Designing a nanobody against a 6-phosphogluconate dehydrogenase domain

How should a binder cover a surface where oily side chains lie beside charged ones and exposed backbone? Burying nonpolar groups is generally favorable, but polar groups stripped of water need new partners. That is the problem at this site, formed by helix, strands and loops of a 6-phosphogluconate dehydrogenase NADP-binding domain-containing protein from Pseudomonadota.

The target sequence, possibly one domain of the protein: MPRVAFIGLGRMGHGMAGRYLDAGFTVTLWNRSKAKAEDLIARGATWATSPEDAAIDADAVVTMVADDGASRAVWLGPKGAAKTAKAGTIAIECSTVSYDHVREMGRELNARGLIYVDCP

The starting nanobody: QVQLQESGGGLVQAGGSLRLSCAASGGTRSIFAMAWFRQAPGKAREFAAGIRSVGGKTDYEDSVKGRFTISRDNAKNTMYLQMNSLKPEDTAVYYCAAKGLWNIDDDRNEDLYDYWGKGTQVTVSS

The two are predicted to dock like this:
Amino acid sequence: MPRVAFIGLGRMGHGMAGRYLDAGFTVTLWNRSKAKAEDLIARGATWATSPEDAAIDADAVVTMVADDGASRAVWLGPKGAAKTAKAGTIAIECSTVSYDHVREMGRELNARGLIYVDCP
Amino acid sequence: QVQLQESGGGLVQAGGSLRLSCAASGGTRSIFAMAWFRQAPGKAREFAAGIRSVGGKTDYEDSVKGRFTISRDNAKNTMYLQMNSLKPEDTAVYYCAAKGLWNIDDDRNEDLYDYWGKGTQVTVSS
């Protein structure tokens, strides 16, 4: 069963995480505020303490956060998902971020062996 | 990147059977769903059948339901379409398509499929 780490549970992120549950993924959640995750946890999602923790054994890591800075922090920060995501993990950026950010993150995450995708 | 290669097309009489294959290679871990789309002469390409890698859920367009069976061999990364009770209106180019883990909805929407084979001709004679 594929495992997805879903990082960022704003209005759109919460809805998208629910769609991964409906599609049959094992979903691990991280958000700055746990309260937004409680109904998804009741539906079978697992809570993680950090993006780094969420990425353990994930087949894909999906981010839906507010901006370039938040995106960089959840990927490459001190507790970022890139620290634990294994080579071959699909890194899916669904955040509203700048073109320059996407290009930079792709370069850095691909160098770590991740497969970076900008979410359509 | 994912690459798709179809095989198994050909000419068959009405009522006959064919089995199409689609071998996937390169980056196959990223695939969420695979599907067969078909394009009859002078018509738009349309969804025929699909299968999800997650849960193995299958979906069929109404005109092929009960006659076509889609399946997948995970060890070979190969999708199959068993086509039975073929009719002249099944005549089309059949395309194998795949979409990634970032497109988990709307499995019939061809615009969400990033990877396509070159197609294989199926011709059903009266």
């Amino acid at each position: 069963m594929p495992r997805v780490a879903f990082i960022g549970l704003g209005r759109m992120g919460h809805g998208m995480a629910g769609r991964y549950l409906d599609a049959g993924f094992t979903v691990t959640l991280w958000n700055r505020s746990k309260a937004k995750a409680e109904d998804l946890i009741a539906r079978g999602a697992t809570w993680a303490t950090s993006p780094e923790d969420a990425a353990i054994d994930a087949d894909a890591v999906v981010t839906m956060v507010a901006d370039d800075g938040a995106s960089r922090a959840v990927w490459l920060g001190p507790k970022g998902a890139a620290k634990t995501a294994k080579a071959g993990t699909i890194a899916i950026e669904c955040s509203t971020v700048s073109y320059d950010h996407v290009r930079e993150m792709g370069r850095e995450l691909n160098a770590r062996g991740l497969i970076y995708v900008d979410c359509p | 990147q994912v690459q798709l290669q179809e095989s198994g097309g050909g000419l068959v009489q009405a009522g006959g059977s064919l089995r199409l294959s689609c071998a996937a290679s390169g980056g196959t871990r990223s695939i969420f769903a695979m599907a067969w789309f078909r394009q009859a002469p002078g018509k738009a390409r349309e969804f025929a059948a699909g299968i999800r890698s997650v849960g193995g859920k299958t979906d069929y367009e109404d005109s092929v339901k009960g006659r076509f069976t889609i399946s997948r061999d995970n060890a070979k990364n190969t999708m199959y379409l068993q086509m039975n009770s073929l009719k002249p209106e099944d005549t089309a180019v059949y395309y194998c398509a795949a979409k990634g883990l970032w497109n988990i909805d709307d499995d019939r929407n061809e615009d969400l499929y990033d990877y396509w084979g070159k197609g294989t001709q199926v011709t059903v004679s009266s």

Residues are numbered sequentially along each chain, not by an antibody scheme. Every structure and binding effect here is computed, and none is measured. Each variant is made from and compared with the template, the best design so far.

Problem. What happens when the nanobody takes S30N in its first binding loop, CDR1, and D105E in CDR3?

Solution. The variant is predicted to bind about as well as the template, which stays. Asparagine rests against the target's I90 as serine does. Glutamate keeps the salt bridge to the target's R19 and also lies against that residue, but the pair brings no evident gain.

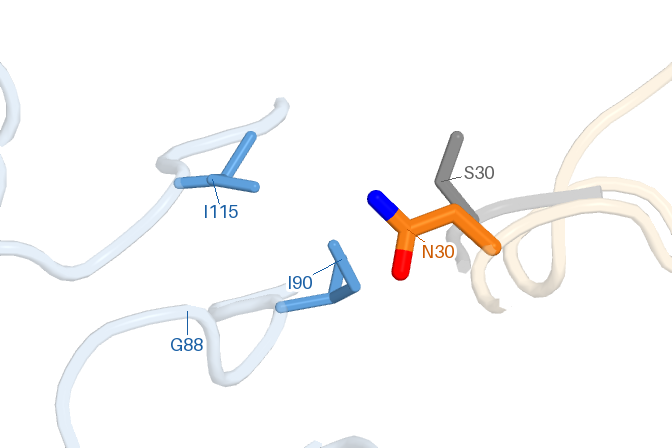
S30N near target G88, I90 and I115, with the old side chain gray, the new one orange and target residues blue. These views use one predicted model apiece and draw its polar contacts as dashes; a bond that most other predictions lack is treated as absent in the text.

Problem. What follows from F32L in CDR1 together with R52S in CDR2?

Solution. Predicted binding is far worse, and both changes are dropped. In the template, F32 meets target A23 and F25, while R52 only grazes A23. Both side chains shrink, but the variant cannot be placed reliably on the target, so the source of the loss is unclear.

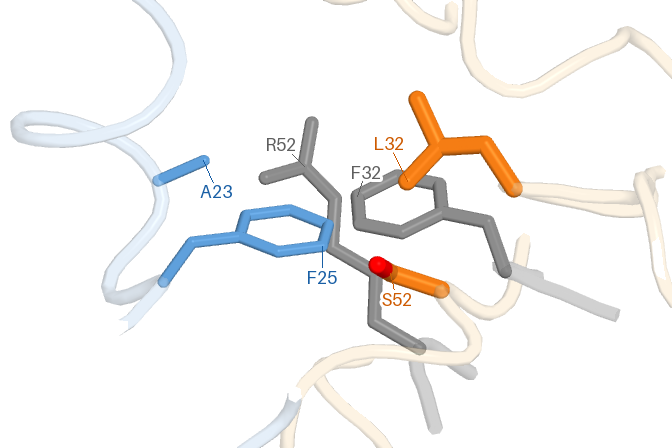
F32L and R52S with target A23 and F25.

Problem. How does the nanobody fare with two added positive charges, G55R in CDR2 and L112K in CDR3?

Solution. It is predicted to bind better and becomes the template. Arginine reaches the target's M1, where glycine has no lasting contact. Position 112 makes no steady contact as either leucine or lysine. The new contact may help, but the two changes share the credit.

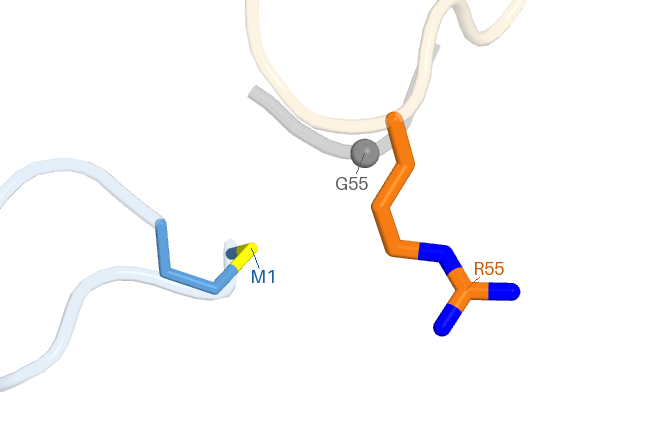
G55R beside target M1.

Problem. What does F32L do alone?

Solution. This variant is predicted to bind worse, so F32 stays. Leucine still meets the target's F25 but loses A23, and the binder's I104 loses touch with both. The broad aromatic ring may therefore both cover this patch and help seat CDR3.

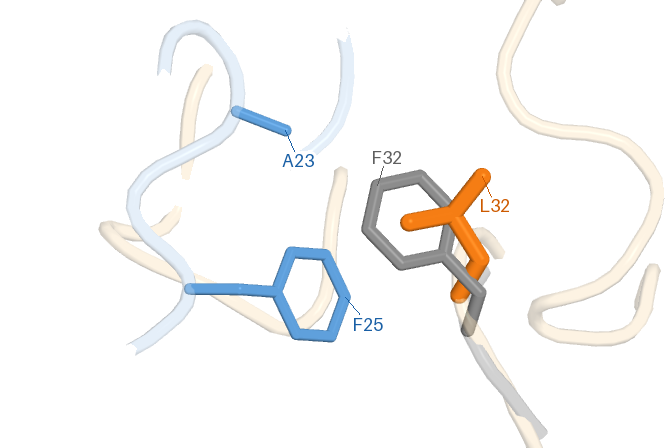
F32L with target A23 and F25.

Problem. Suppose CDR3 receives L101D and I104F. What is the effect?

Solution. The variant is predicted to bind far worse and is set aside, with no dependable model of its complex. The template's L101 lies against target F25 and I90 and makes a backbone hydrogen bond to target Y20. Its I104 sits among target R19, Y20, A23 and F25. Burying an acid could be costly, and so could crowding in a ring.

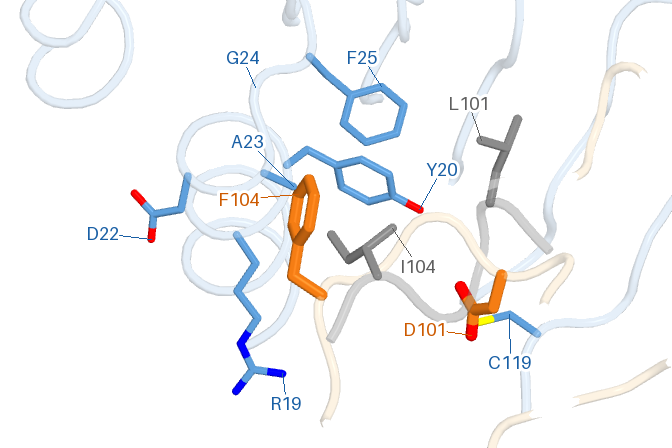
L101D and I104F laid onto the earlier design's pose, near target R19, Y20, A23 and F25.

Problem. Does it matter if R29K exchanges one positive residue for another in CDR1?

Solution. Predicted binding is essentially unchanged, and the template keeps R29. Arginine touches the target's G88 and hydrogen bonds to its backbone, whereas lysine finds no regular partner. That bond seems to contribute little, perhaps because water serves as well.

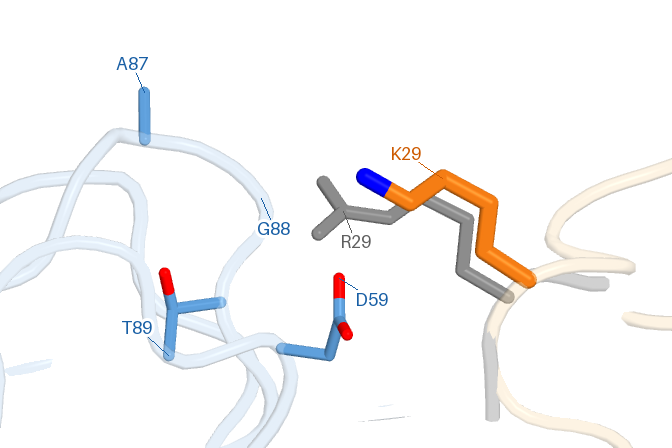
R29K near target D59, A87, G88 and T89.

Problem. What comes of returning to glycine with R55G while removing a CDR3 charge with D105Q?

Solution. The result is predicted to bind better and is the new template. Glycine gives up the contact with target M1. Glutamine settles against target R19, which aspartate only brushes in the outgoing template, and the binder's W102 gains contact with target I90. Closer CDR3 packing is a plausible cause, though neither change is tested alone.

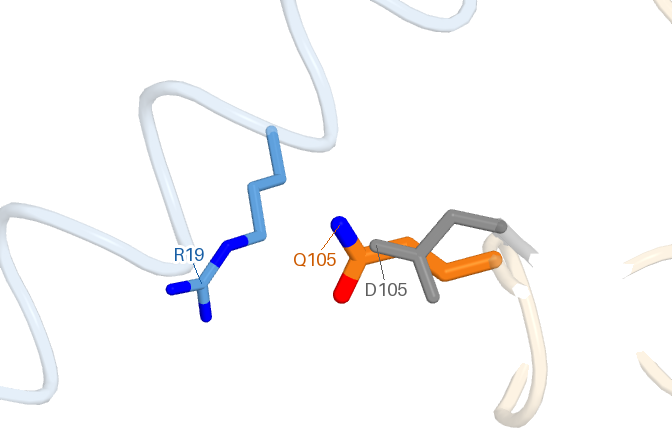
D105Q beside target R19.

Problem. I104L moves only a branch of one CDR3 side chain. How does the variant compare?

Solution. It is predicted to bind worse, and isoleucine remains. Leucine keeps R19 and Y20 on the target's helix but misses its F25. The binder's S30 and W102 also lose target I90, although R29 gains a hydrogen bond to the backbone of target G88. Since the two isomers are similarly oily, shape appears to matter here.

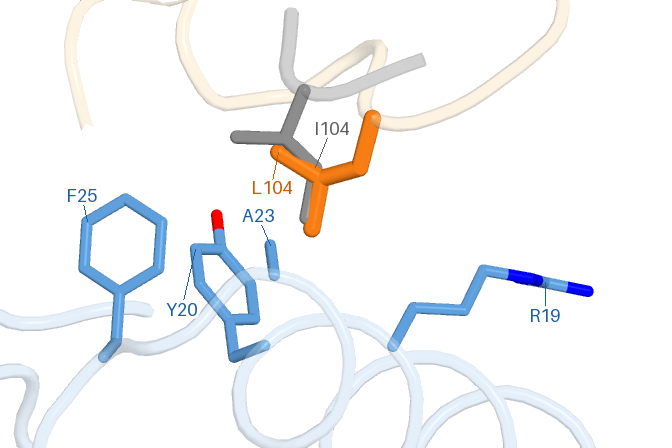
I104L among target R19, Y20, A23 and F25.

Problem. What should we expect from W102F with Q105G, both in CDR3?

Solution. Modelled binding is far worse, and neither is kept. The template's W102 spans I90, I92 and V117 on the target's strands, and its Q105 leans on target R19. The variant has no trustworthy bound arrangement. A smaller ring may cover too little of the hydrophobic patch, and glycine may loosen the loop.

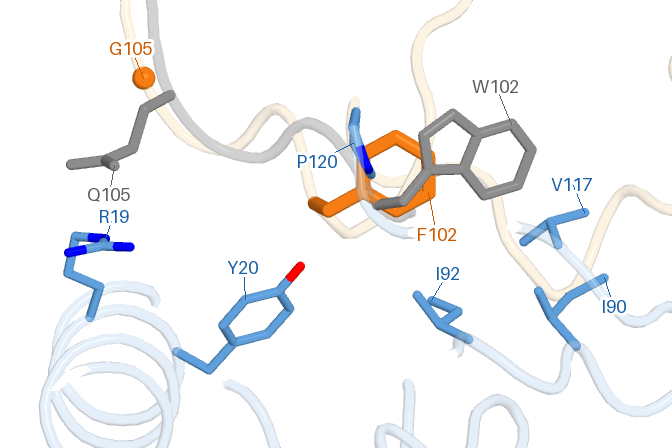
W102F and Q105G with target R19, I90, I92 and V117 among the residues drawn.

Problem. How does S53F, a large ring in place of a small polar group in CDR2, affect the design?

Solution. The variant is predicted to bind better and takes over as the template. Neither residue makes a steady contact with the target, so the contacts do not explain the gain. An effect on loop shape is one possibility.

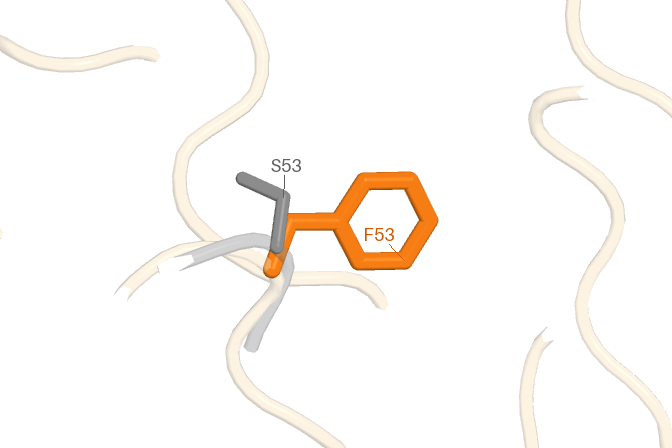
S53F, with no target residue near enough to be drawn.

Problem. What if L101P accompanies I104L in CDR3?

Solution. The pair is predicted to bind far worse, yields no reliable complex and is discarded. The template's L101 touches target F25 and bonds through its backbone to target Y20. Proline restricts the backbone and lacks an amide hydrogen, so it may disturb that bond, adding to the cost seen earlier for I104L.

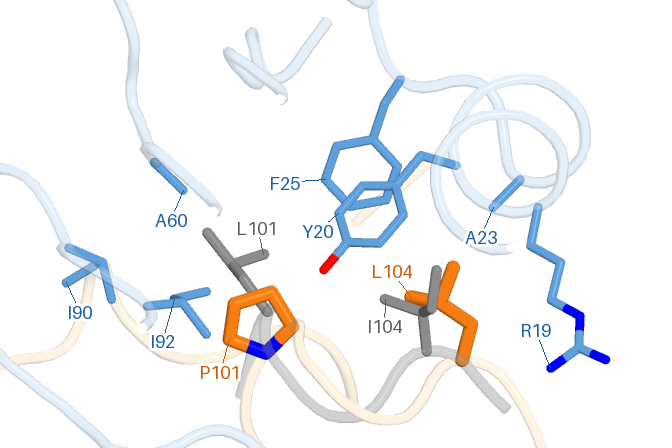
L101P and I104L near target R19, Y20, F25 and I90.

Problem. Where does V54L in CDR2, combined with I104F in CDR3, lead?

Solution. It leads to far worse predicted binding, and the template stands. V54 nestles against the target's loop residues P2, G24 and F25, and the binder's I104 meets that same F25 along with target R19 and Y20. Larger side chains may overfill these spaces, but without a credible bound structure neither can be singled out.

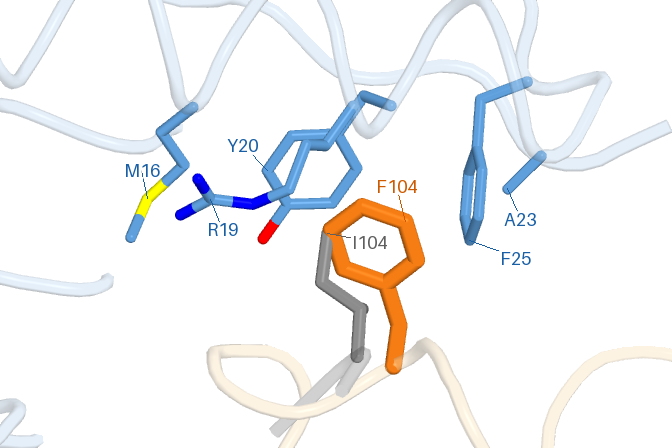
I104F among target M16, R19, Y20, A23 and F25.

Problem. What is the effect of G55V in CDR2?

Solution. The variant is predicted to bind worse, so glycine stays. Glycine skims target A23, and valine only skims target M1, A23 and G24. Arginine was accommodated here earlier, so size alone is an unlikely cause. Valine branches close to the backbone and may strain the loop for little return.

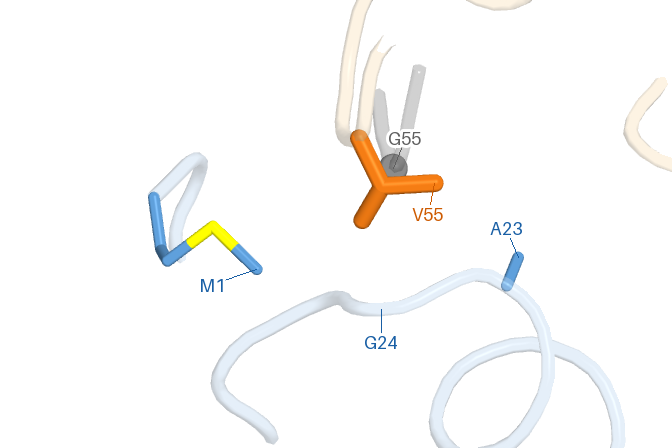
G55V near target M1, A23 and G24.

Problem. How do V54I in CDR2 and L101R in CDR3 perform together?

Solution. Binding is predicted to be far worse, and both are left behind. In the template, both positions touch the target's F25, while the variant finds no convincing placement. Arginine would bring charge to a largely nonpolar spot, and isoleucine might crowd target P2 and G24. Either could contribute.

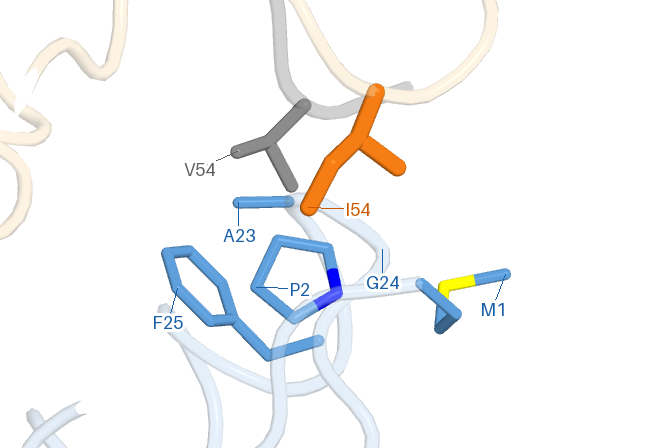
V54I laid onto the earlier design's pose, near target P2, G24 and F25.

Problem. What does L101F, an aromatic side chain for an aliphatic one in CDR3, do?

Solution. This variant is predicted to bind better and becomes the template. Phenylalanine preserves the backbone hydrogen bond to target Y20 and the contact with target F25, and also reaches target P2. The ring probably buries more nonpolar surface while leaving the backbone in place.

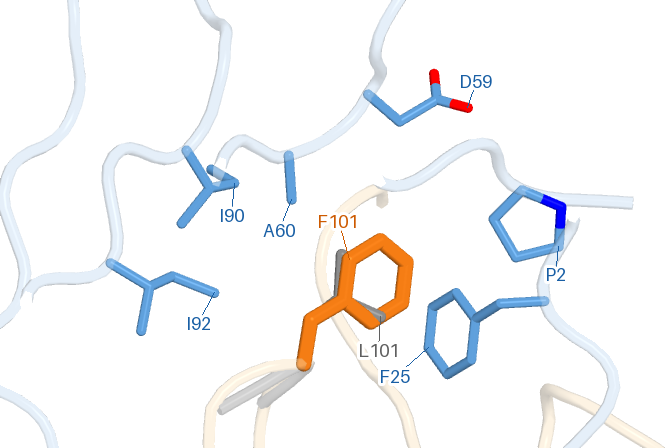
L101F with target P2, F25, D59, A60, I90 and I92.

Problem. What happens when V54N puts a polar amide in CDR2?

Solution. The nanobody is predicted to bind far worse, and valine is retained. Asparagine still touches target P2 and adds a hydrogen bond to the backbone of target A23, but loses target G24 and F25. The bond apparently cannot repay the lost packing and the cost of taking an amide out of water.

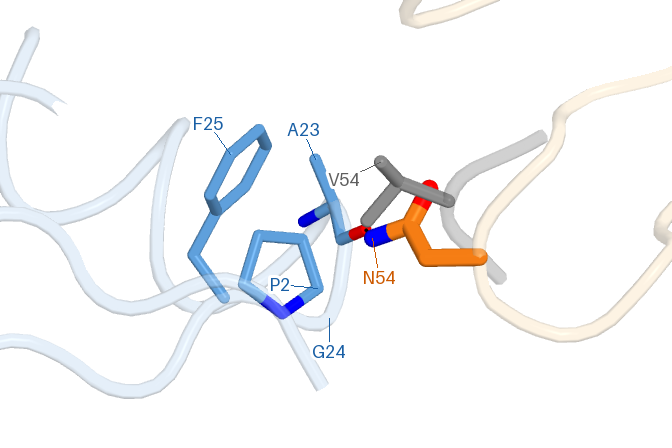
V54N with target P2, A23, G24 and F25.

Problem. And when N103F replaces an amide with a ring in CDR3?

Solution. Predicted binding is worse, so N103 stays. Phenylalanine rests against the target's P120, which asparagine hardly reaches. That added contact does not explain the loss, though the loop might depend on asparagine for its shape.

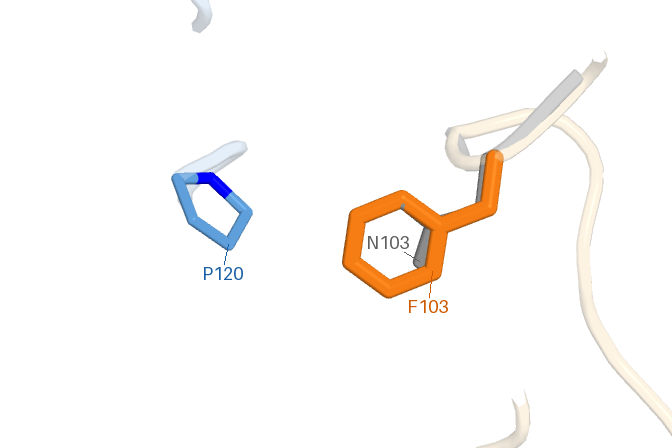
N103F beside target P120.

Problem. How does the template respond to F101L and Q105D, which restore starting residues in CDR3?

Solution. The variant is predicted to bind worse and is not adopted. Leucine keeps the backbone bond to target Y20 and the contact with target F25 but loses target P2. Aspartate replaces glutamine's packing against target R19 with a salt bridge. The loss agrees with the earlier gain from L101F, while the share due to position 105 is unresolved.

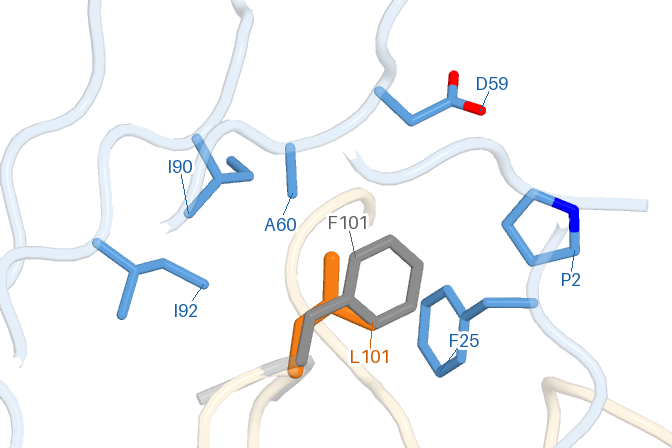
F101L with target P2, F25, D59, A60, I90 and I92.

The best design overall carries S53F, L101F, D105Q and L112K. It is predicted to bind far better than the starting nanobody, and its interface is modelled with confidence.

Its sequence: QVQLQESGGGLVQAGGSLRLSCAASGGTRSIFAMAWFRQAPGKAREFAAGIRFVGGKTDYEDSVKGRFTISRDNAKNTMYLQMNSLKPEDTAVYYCAAKGFWNIQDDRNEDKYDYWGKGTQVTVSS

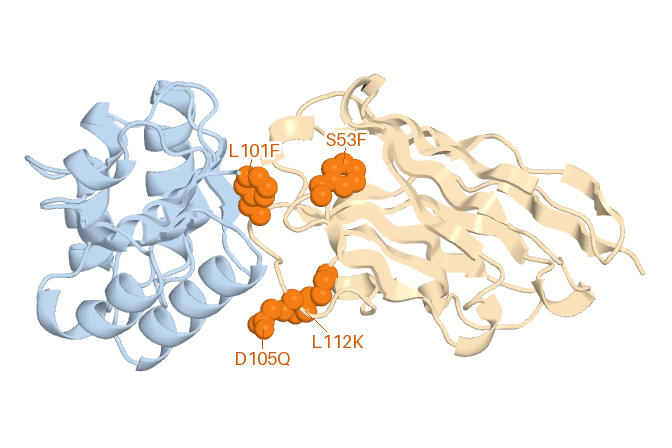
The whole final complex, with the target pale blue, the binder pale orange and side chains that differ from the start as orange spheres.

What, then, does this target want? The predictions favor closely fitted hydrophobic side chains around its F25: phenylalanine at binder positions 32 and 101, valine at 54 and isoleucine at 104, with the backbone of 101 hydrogen bonded to target Y20. Next to this cluster, the binder's W102 covers target I90, I92 and V117, and its S30 also touches I90. Glutamine at binder position 105 appears to suit target R19, although neither 102 nor 105 is ever changed alone. Phenylalanine at binder position 53 is favored without any steady contact.

The predictions argue against a polar amide at binder position 54, leucine at 32 or 104, valine at 55 and phenylalanine at 103. On the weaker evidence of paired changes, they also discourage charge or proline at 101, a smaller ring at 102 and extra bulk at 54 or 104. Above all, they favor keeping the nonpolar fit intact over trading it for a hydrogen bond or salt bridge.